# Sequential Redesign of a Helical Minibinder against the YbjN Domain-Containing Protein

The target is the YbjN domain-containing protein of an Armatimonadota bacterium, and its chosen site poses a mixed chemical problem. The surface is built mostly from strands and loops. It sets a few aliphatic side chains among many charged ones, and acidic and basic groups lie close together. A binder must therefore cover small greasy patches while placing each charge opposite its complement, because a group that suits one target residue may repel the next. The binder is a helical protein of 67 residues.

All structures and outcomes below are computed, not measured: the effect of each sequence change was inferred from how a structure prediction model judged the interface.

Target sequence: MIDNETIEGYLMLMDRPVETLDEGLWRLDDSADGVPPLVVRHDPPIVMLRVSVMAVPETGREALFRRLLELNSSGLAFGAYALDNGTVTLVDTLRAESLDFATLSASVDSLLLAARELYYELHDTQTVGE

Starting binder sequence: SSEELAKRFLKEMKRYVRENPDASAEEAYDEVMKLFSGEDQKAIEEEIEEWGLTANELYRHAKGRAR

Predicted complex (target, then binder):
């Protein structure tokens, strides 16, 4: 079973600011503007990654949720969009036992890229029917 | 500091979840928040938001640590 020290070591190698929030809980920042931090949680036998992308808006929810489901189908290399108490999130779950640097790094990079792309899609233009 | 307050909040969450294993995430969050003054509650909420976490994620973490 991978331990917290090994996970932390992997995170430190990713050339991103890392903060330990609590035992088994880390925050990674992305250097790009407008991308929220990624949180890693070690809860054996899994490692969870999540990004809180945006608050669920008051209007346009049907179009937004449809788009998120479509992105889950074909737009993500790893993980899925989800709703968590009024927040749109990206989540990926990894098995702790088999976890290595390449696997963790690939998930981190993929989620942050997806969060950035959705952020720009929603803020560049508002396009009806997309 | 607000970081110190948020870490104290998380410590109290772990205690609450251990003592109240049937509590929902919302219940645990709200009851633990009551242990702090209104000014401190605001600081805690803002820091947790800056961490990128919700009540549900804090609960899941606290639940995992309580085992």

Each mutant was built on the running best, which at first was the starting design.

## A25P + L53F + T54G + Y59R

This mutant combined swaps in helix 2 (A25P), the loop before helix 4 (L53F and T54G) and helix 4 itself (Y59R). Ala25 and Tyr59 had made no lasting contact with the target. Leu53 lay against target Val39, and Thr54 both hydrogen-bonded to and rested against target Asp84.

The mutant was scored; the predicted verdict was strongly detrimental, and the running best was unchanged. The model gave no dependable placement for the new side chains. Proline within a helix may have disturbed the fold, but the four swaps cannot be separated.

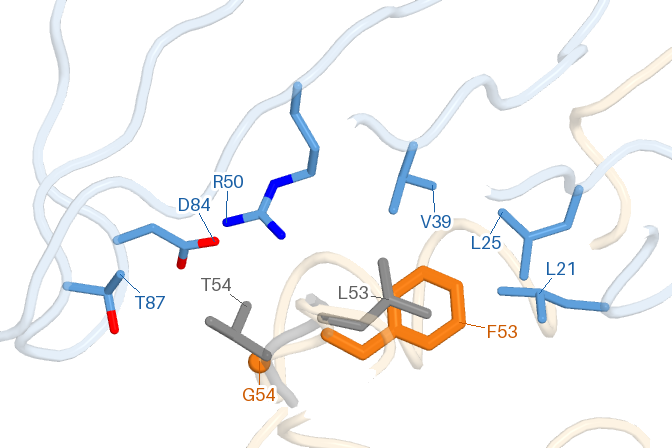
Close-up of L53F and T54G, with the variant laid onto the earlier design's pose: old side chains in gray, new ones in orange, and target residues including Val39, Arg50 and Asp84 in blue. Only one of the repeated predictions is pictured each time, with dashes for its possible hydrogen bonds; the text counts only contacts that most of the models share.

## L53Y

Here Leu53, the loop residue resting against target Val39, was replaced alone by tyrosine.

On the matter of L53Y, predicted binding suffered, and leucine was kept. Tyr53 lay against target Leu25 and Arg41 instead of Val39, and the whole pose shifted. Glu3 and Lys7 gained contacts, including salt bridges to target Arg27 and Glu19 respectively. Against that, the backbone hydrogen bonds from Glu50 to Arg27 and from Gly52 to Ser52 were lost, as was Thr54's hydrogen bond to Asp84. The larger, more polar ring probably could not occupy leucine's place.

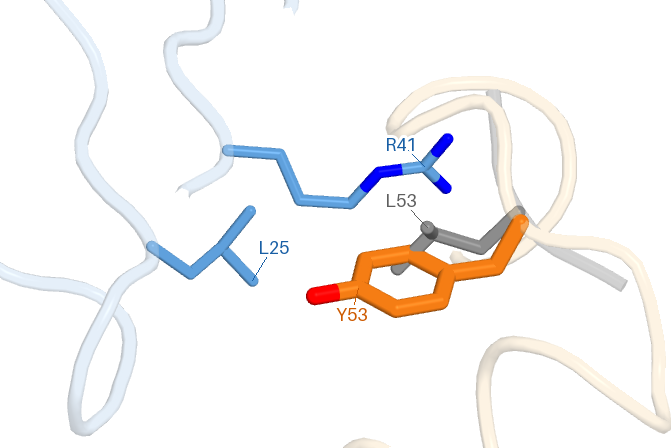
Close-up of L53Y, with the old binder laid onto the new pose, showing target Leu25 and Arg41.

## E45R

Glu45 sits in helix 3 and had no lasting contact with the target. The swap to arginine reversed its charge.

With E45R in place, predicted binding stayed about level, and the swap was not carried forward. Arg45 also found no partner on the target. Thr54 no longer rested against Asp84, a change that the swap does not obviously explain. The small effect is consistent with a position outside the interface.

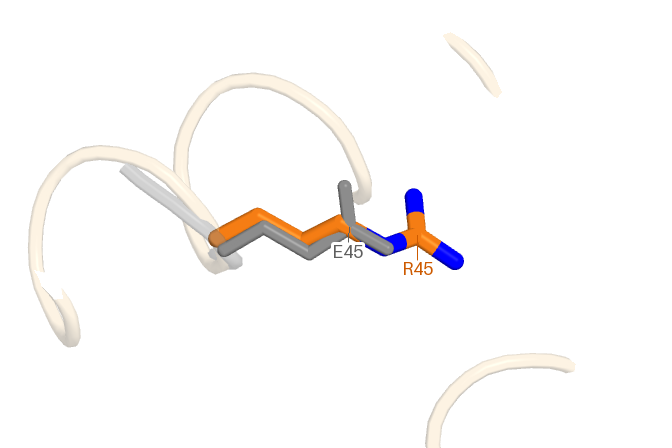
Close-up of E45R, where no target residue is close enough to be drawn.

## K7R + E50D + A55P + G64S

Lys7, in helix 1, had only grazed target Thr20 and Leu21. Glu50, in helix 3, hydrogen-bonded to Arg27 through its backbone. Ala55, at the start of helix 4, touched nothing lasting, and Gly64, further along that helix, came only marginally near target Asp43.

The four-swap mutant was scored; the predicted verdict was beneficial, and all four swaps entered the running best. Arg7 formed a salt bridge with Glu19, hydrogen-bonded to the backbone of Leu21 and lay against that leucine. Asp50 kept the backbone hydrogen bond and added a salt bridge to Arg27. Ser64 rested against Asp43, while Pro55 remained without a contact. The added charge pairing is a reasonable explanation, though no single swap can be credited.

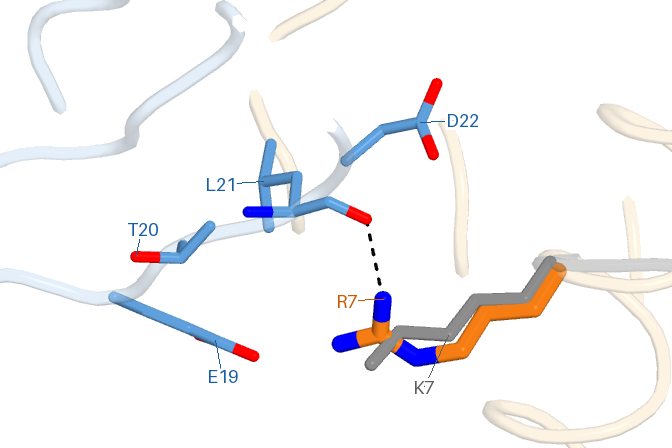
Close-up of K7R, with target Glu19, Thr20, Leu21 and Asp22.

## H61N

His61, in helix 4, hydrogen-bonded to target Asp22 and lay against Asp22, Leu25 and Arg41. The swap put a smaller polar side chain in its place.

On the matter of H61N, predicted binding was essentially unaffected, and histidine was retained. Asn61 kept the hydrogen bond to Asp22 but lost the broader packing. Elsewhere, Trp51 came to rest against Arg27 and Arg60 against Arg41, while Ser64 hydrogen-bonded to the backbone of His42. These gains may have offset the loss of the ring.

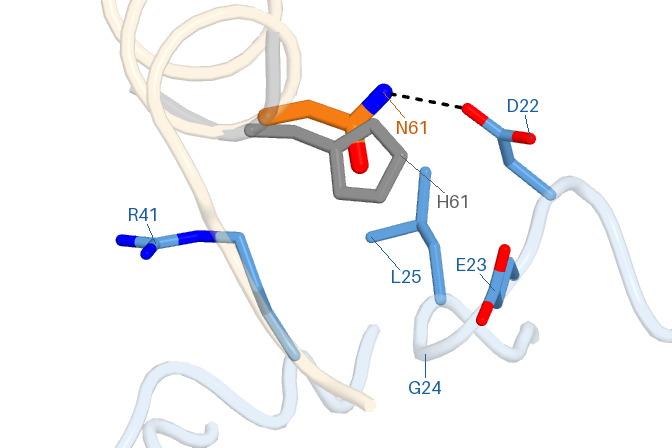
Close-up of H61N, with target Asp22, Leu25 and Arg41 among the residues drawn.

## N56Q + E57A

These neighbors lie near the start of helix 4. Asn56 hydrogen-bonded to and rested against target Asp84. Glu57 formed salt bridges with target Arg41 and Arg50 and lay against both.

With N56Q + E57A in place, predicted binding fell sharply, and neither swap was kept. No reliable position emerged for either new side chain. Alanine cannot supply the negative charge that had faced two arginines, which probably contributed, but the share due to glutamine is unknown.

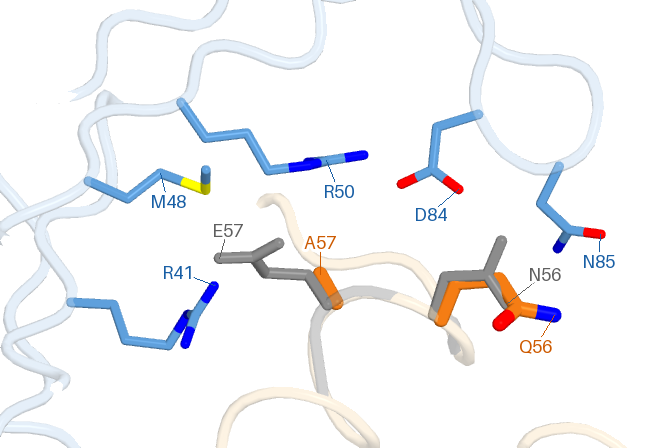
Close-up of N56Q and E57A, with target Arg41, Arg50, Asp84 and Asn85 among the residues drawn.

## E57D

Glu57 was next replaced alone by aspartate, which preserved the charge but shortened the side chain. As before, the glutamate bridged target Arg41 and Arg50.

The E57D mutant was scored; the predicted verdict was detrimental, and glutamate remained. Asp57 held its salt bridge and packing with Arg50 but lost Arg41, and it sat close to the like charge of Asp84. The shorter reach is the likely reason.

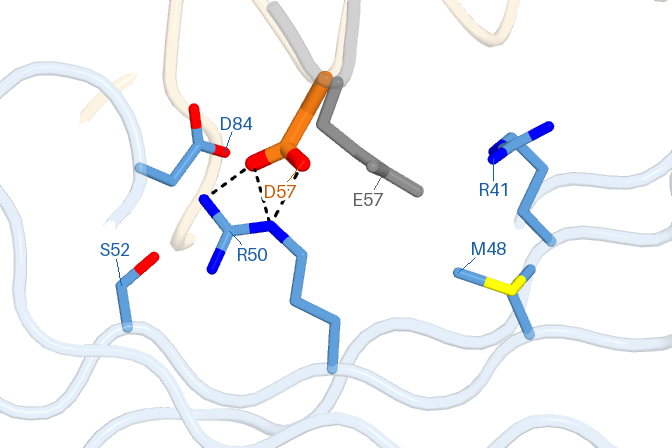
Close-up of E57D, with target Arg41, Arg50 and Asp84 among the residues drawn.

## W51R + R60K

Trp51, at the end of helix 3, lay against target Leu21. Arg60, in helix 4, made a salt bridge with target Asp84 despite the nearby like charge of Arg41.

On the matter of W51R + R60K, predicted binding suffered badly, and both original residues stayed. The model placed neither replacement with confidence. W51R traded a broad aromatic surface for a positive charge beside a leucine, a plausible cause, whereas R60K at least conserved charge. The pair was not tested separately.

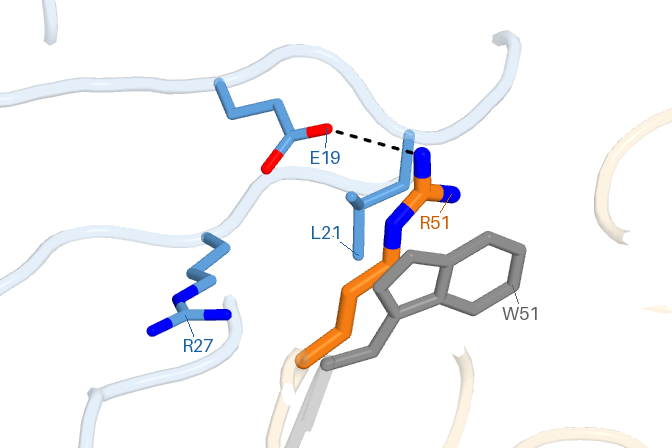
Close-up of W51R, with target Glu19, Leu21 and Arg27.

## S64D + R65E

Both residues lie late in helix 4. Ser64 rested against target Asp43, and Arg65 formed a salt bridge with target Glu23 and lay along it.

With S64D + R65E in place, predicted binding fell steeply, and the running best was unchanged. Asp64 stayed against Asp43, now as a like charge, and Glu65 had only marginal contact with Glu23. Glu57 also lost its packing on Arg41. Adding negative charge to an acidic patch probably caused repulsion, although the two contributions remain unresolved.

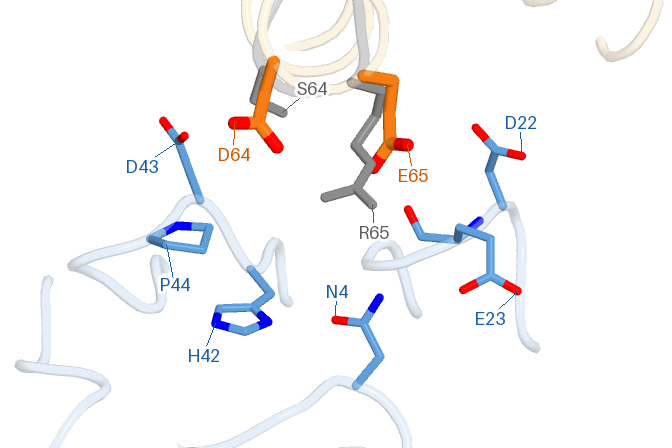
Close-up of S64D and R65E, with target Glu23, His42 and Asp43 among the residues drawn.

## G52D

Gly52, in the loop between helices 3 and 4, used its backbone to hydrogen-bond to target Arg50 and Ser52. Aspartate introduced a charged side chain there.

The G52D mutant was scored; the predicted verdict was detrimental, and glycine was kept. Asp52 lay against Pro37, and both backbone hydrogen bonds disappeared. Arg7 lost its salt bridge with Glu19, while Thr54 and Glu57 lost packing on Asp84 and Arg41. The loop probably had little room for a side chain.

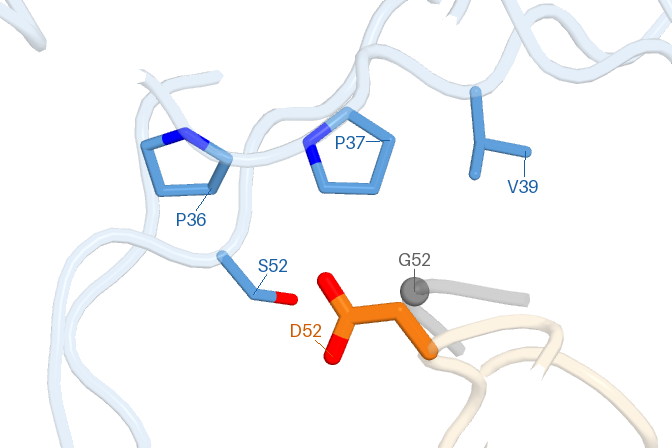
Close-up of G52D, with target Pro36, Pro37, Val39 and Ser52.

## N56E + H61S

Asn56 still hydrogen-bonded to and lay against target Asp84. His61 hydrogen-bonded to Asp22 and covered parts of Asp22, Leu25 and Arg41.

On the matter of N56E + H61S, predicted binding suffered greatly, and neither swap was retained. Neither new side chain had a trustworthy position. Glutamate would bring a negative charge towards Asp84, a likely source of repulsion, but the effect of serine cannot be isolated.

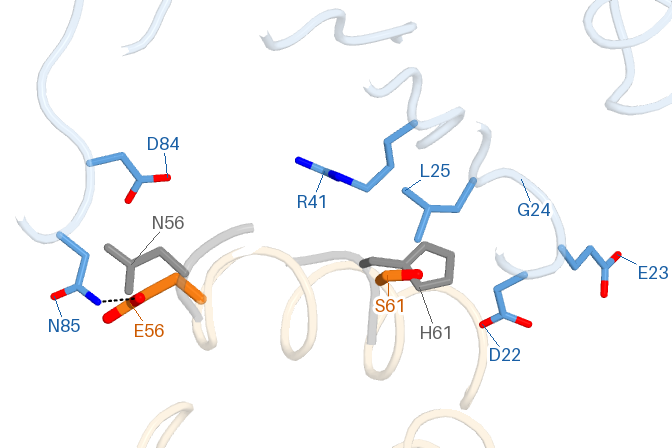
Close-up of N56E and H61S, with target Asp22, Leu25, Arg41 and Asp84 among the residues drawn.

## T54I

Thr54, in the loop before helix 4, hydrogen-bonded to target Asp84 and lay against Asp84 and Thr87. Isoleucine removed the hydroxyl group and added aliphatic bulk.

With T54I in place, predicted binding rose, and isoleucine entered the running best. Ile54 rested against Arg50 and Asp84. Asn56 moved its packing from Asp84 to Asn85, and Glu57 no longer lay against Arg41. The extra aliphatic surface may have more than repaid the lost hydrogen bond.

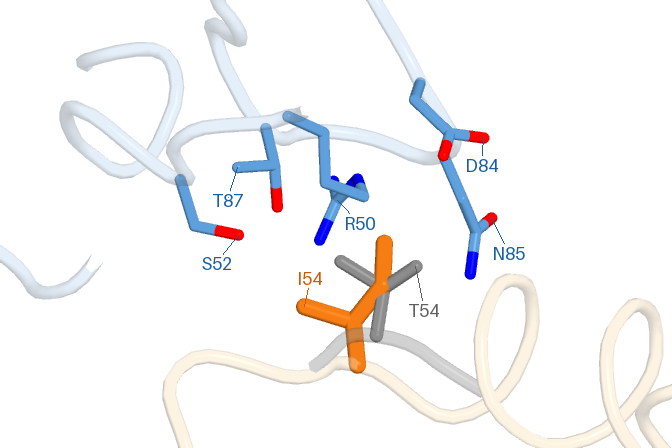
Close-up of T54I, with target Arg50, Asp84, Asn85 and Thr87 among the residues drawn.

## L10Y + K14I + L53M + N56S

In helix 1, Leu10 lay against target Asp22 and Lys14 formed a salt bridge with it. Leu53 still covered Val39. Asn56 hydrogen-bonded to Asp84 and rested against Asn85.

The four-swap mutant was scored; the predicted verdict was strongly detrimental, and none of the swaps was kept. Tyr10 and Met53 retained their predecessors' packing, and Ser56 kept the hydrogen bond but not the contact with Asn85. Ile14 touched nothing lasting. Ser64 gained a hydrogen bond to Asp43, and Arg65 gained salt bridges with Asp22 and Glu23 but lost its hydrogen bond to the backbone of His42. Losing lysine's charge opposite Asp22 may have mattered, but the combination leaves this open.

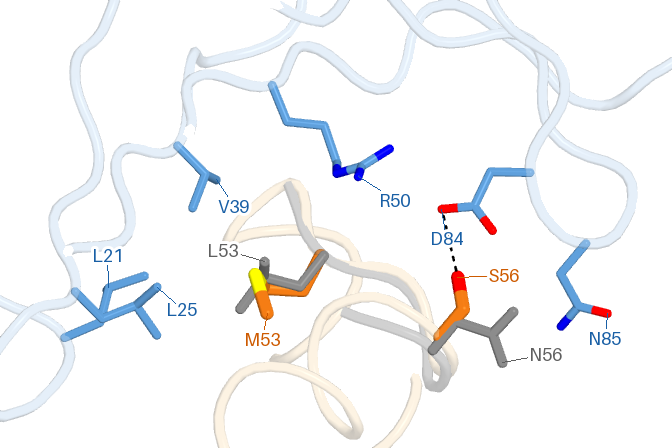
Close-up of L53M and N56S, with target Val39, Asp84 and Asn85 among the residues drawn.

## I54Y

Ile54, now resting against target Arg50 and Asp84, was replaced by tyrosine.

On the matter of I54Y, predicted binding suffered severely, and isoleucine was kept. Tyr54 lay against Asn85 and gave up both earlier contacts. The bulky aromatic ring was probably too large for the space that isoleucine had filled.

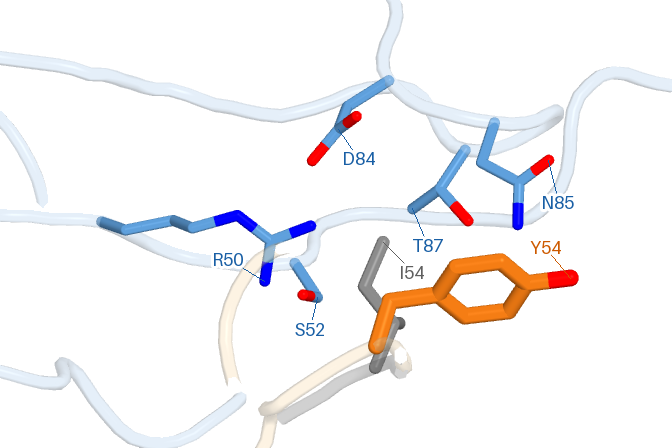
Close-up of I54Y, with target Arg50, Asp84, Asn85 and Thr87 among the residues drawn.

## N56H + L58V

Asn56 hydrogen-bonded to target Asp84 and lay against Asn85. Leu58, two positions along helix 4, had no lasting contact with the target.

With N56H + L58V in place, predicted binding rose, and both swaps entered the running best. His56 now hydrogen-bonded to Asn85 and rested against it, while Val58 still made no lasting contact. Arg67 gained a hydrogen bond to the backbone of Pro44. The histidine ring may suit Asn85, but a contribution from valine cannot be excluded.

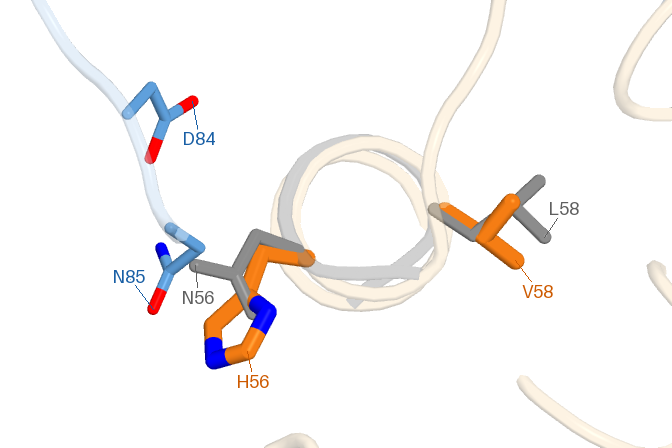
Close-up of N56H and L58V, with target Asp84 and Asn85.

## G52D + L53Y + E57I + R65L

Gly52 hydrogen-bonded through its backbone to target Ser52, and Leu53 covered Val39. Glu57 held a salt bridge with Arg50 near the like charge of Asp84. Arg65 hydrogen-bonded to the backbone of His42.

The mutant was scored; the predicted verdict was strongly detrimental, and the running best stood. None of the new side chains was placed reliably. G52D and L53Y had each been unfavorable alone in earlier backgrounds, and E57I removed the charge facing Arg50. Their separate shares here are unknown.

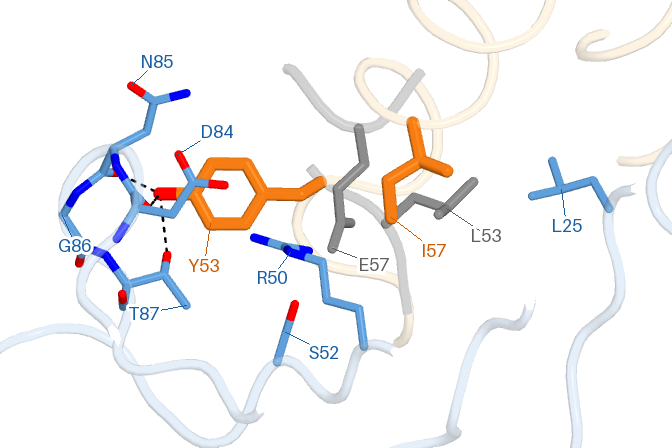
Close-up of L53Y and E57I, with target Leu25, Arg50 and Asp84 among the residues drawn.

## The Final Design

The overall best was the design reached with N56H + L58V, which also carried K7R, E50D, T54I, A55P and G64S. It was predicted to bind far better than the starting design, and its modelled interface was confident.

Final binder sequence: SSEELARRFLKEMKRYVRENPDASAEEAYDEVMKLFSGEDQKAIEEEIEDWGLIPHEVYRHAKSRAR

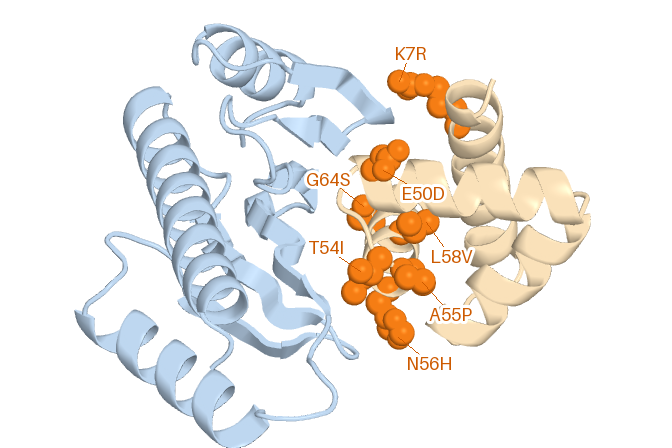
The whole final complex, with the target in pale blue, the binder in pale orange, and the side chains that differ from the start as orange spheres.

## What This Target Wants from a Binder

The predictions favored a compact aliphatic core at the loop before helix 4. Leucine at 53 suited target Val39, and tyrosine there was unfavorable. Isoleucine at 54 was preferred to threonine, and tyrosine was much worse. Position 52 favored glycine, whose backbone met the target strand. Tryptophan at 51 covered Leu21, though its replacement was tested only alongside another swap.

Around this core, charges needed their complements. Glutamate at 57 faced Arg50, and even aspartate was a poorer substitute. Arginine at 7 and lysine at 14 answered Glu19 and Asp22, while arginines at 60, 65 and 67 served the acidic groups and backbone of the neighboring strands and loops. The evidence for 7, 14, 60 and 65 came only from combined swaps, and position 67 was never varied. At 56, histidine appeared in a favorable pair, whereas glutamine, glutamate and serine appeared only in unfavorable combinations. Position 61 accepted histidine or asparagine, both able to hydrogen-bond to Asp22.

The predictions therefore advise against bulky aromatics at 53 and 54, a side chain at 52, and a shortened acid at 57. More tentatively, they caution against added negative charge near Asp43, Glu23 and Asp84. Position 45, away from the interface, appeared free to vary.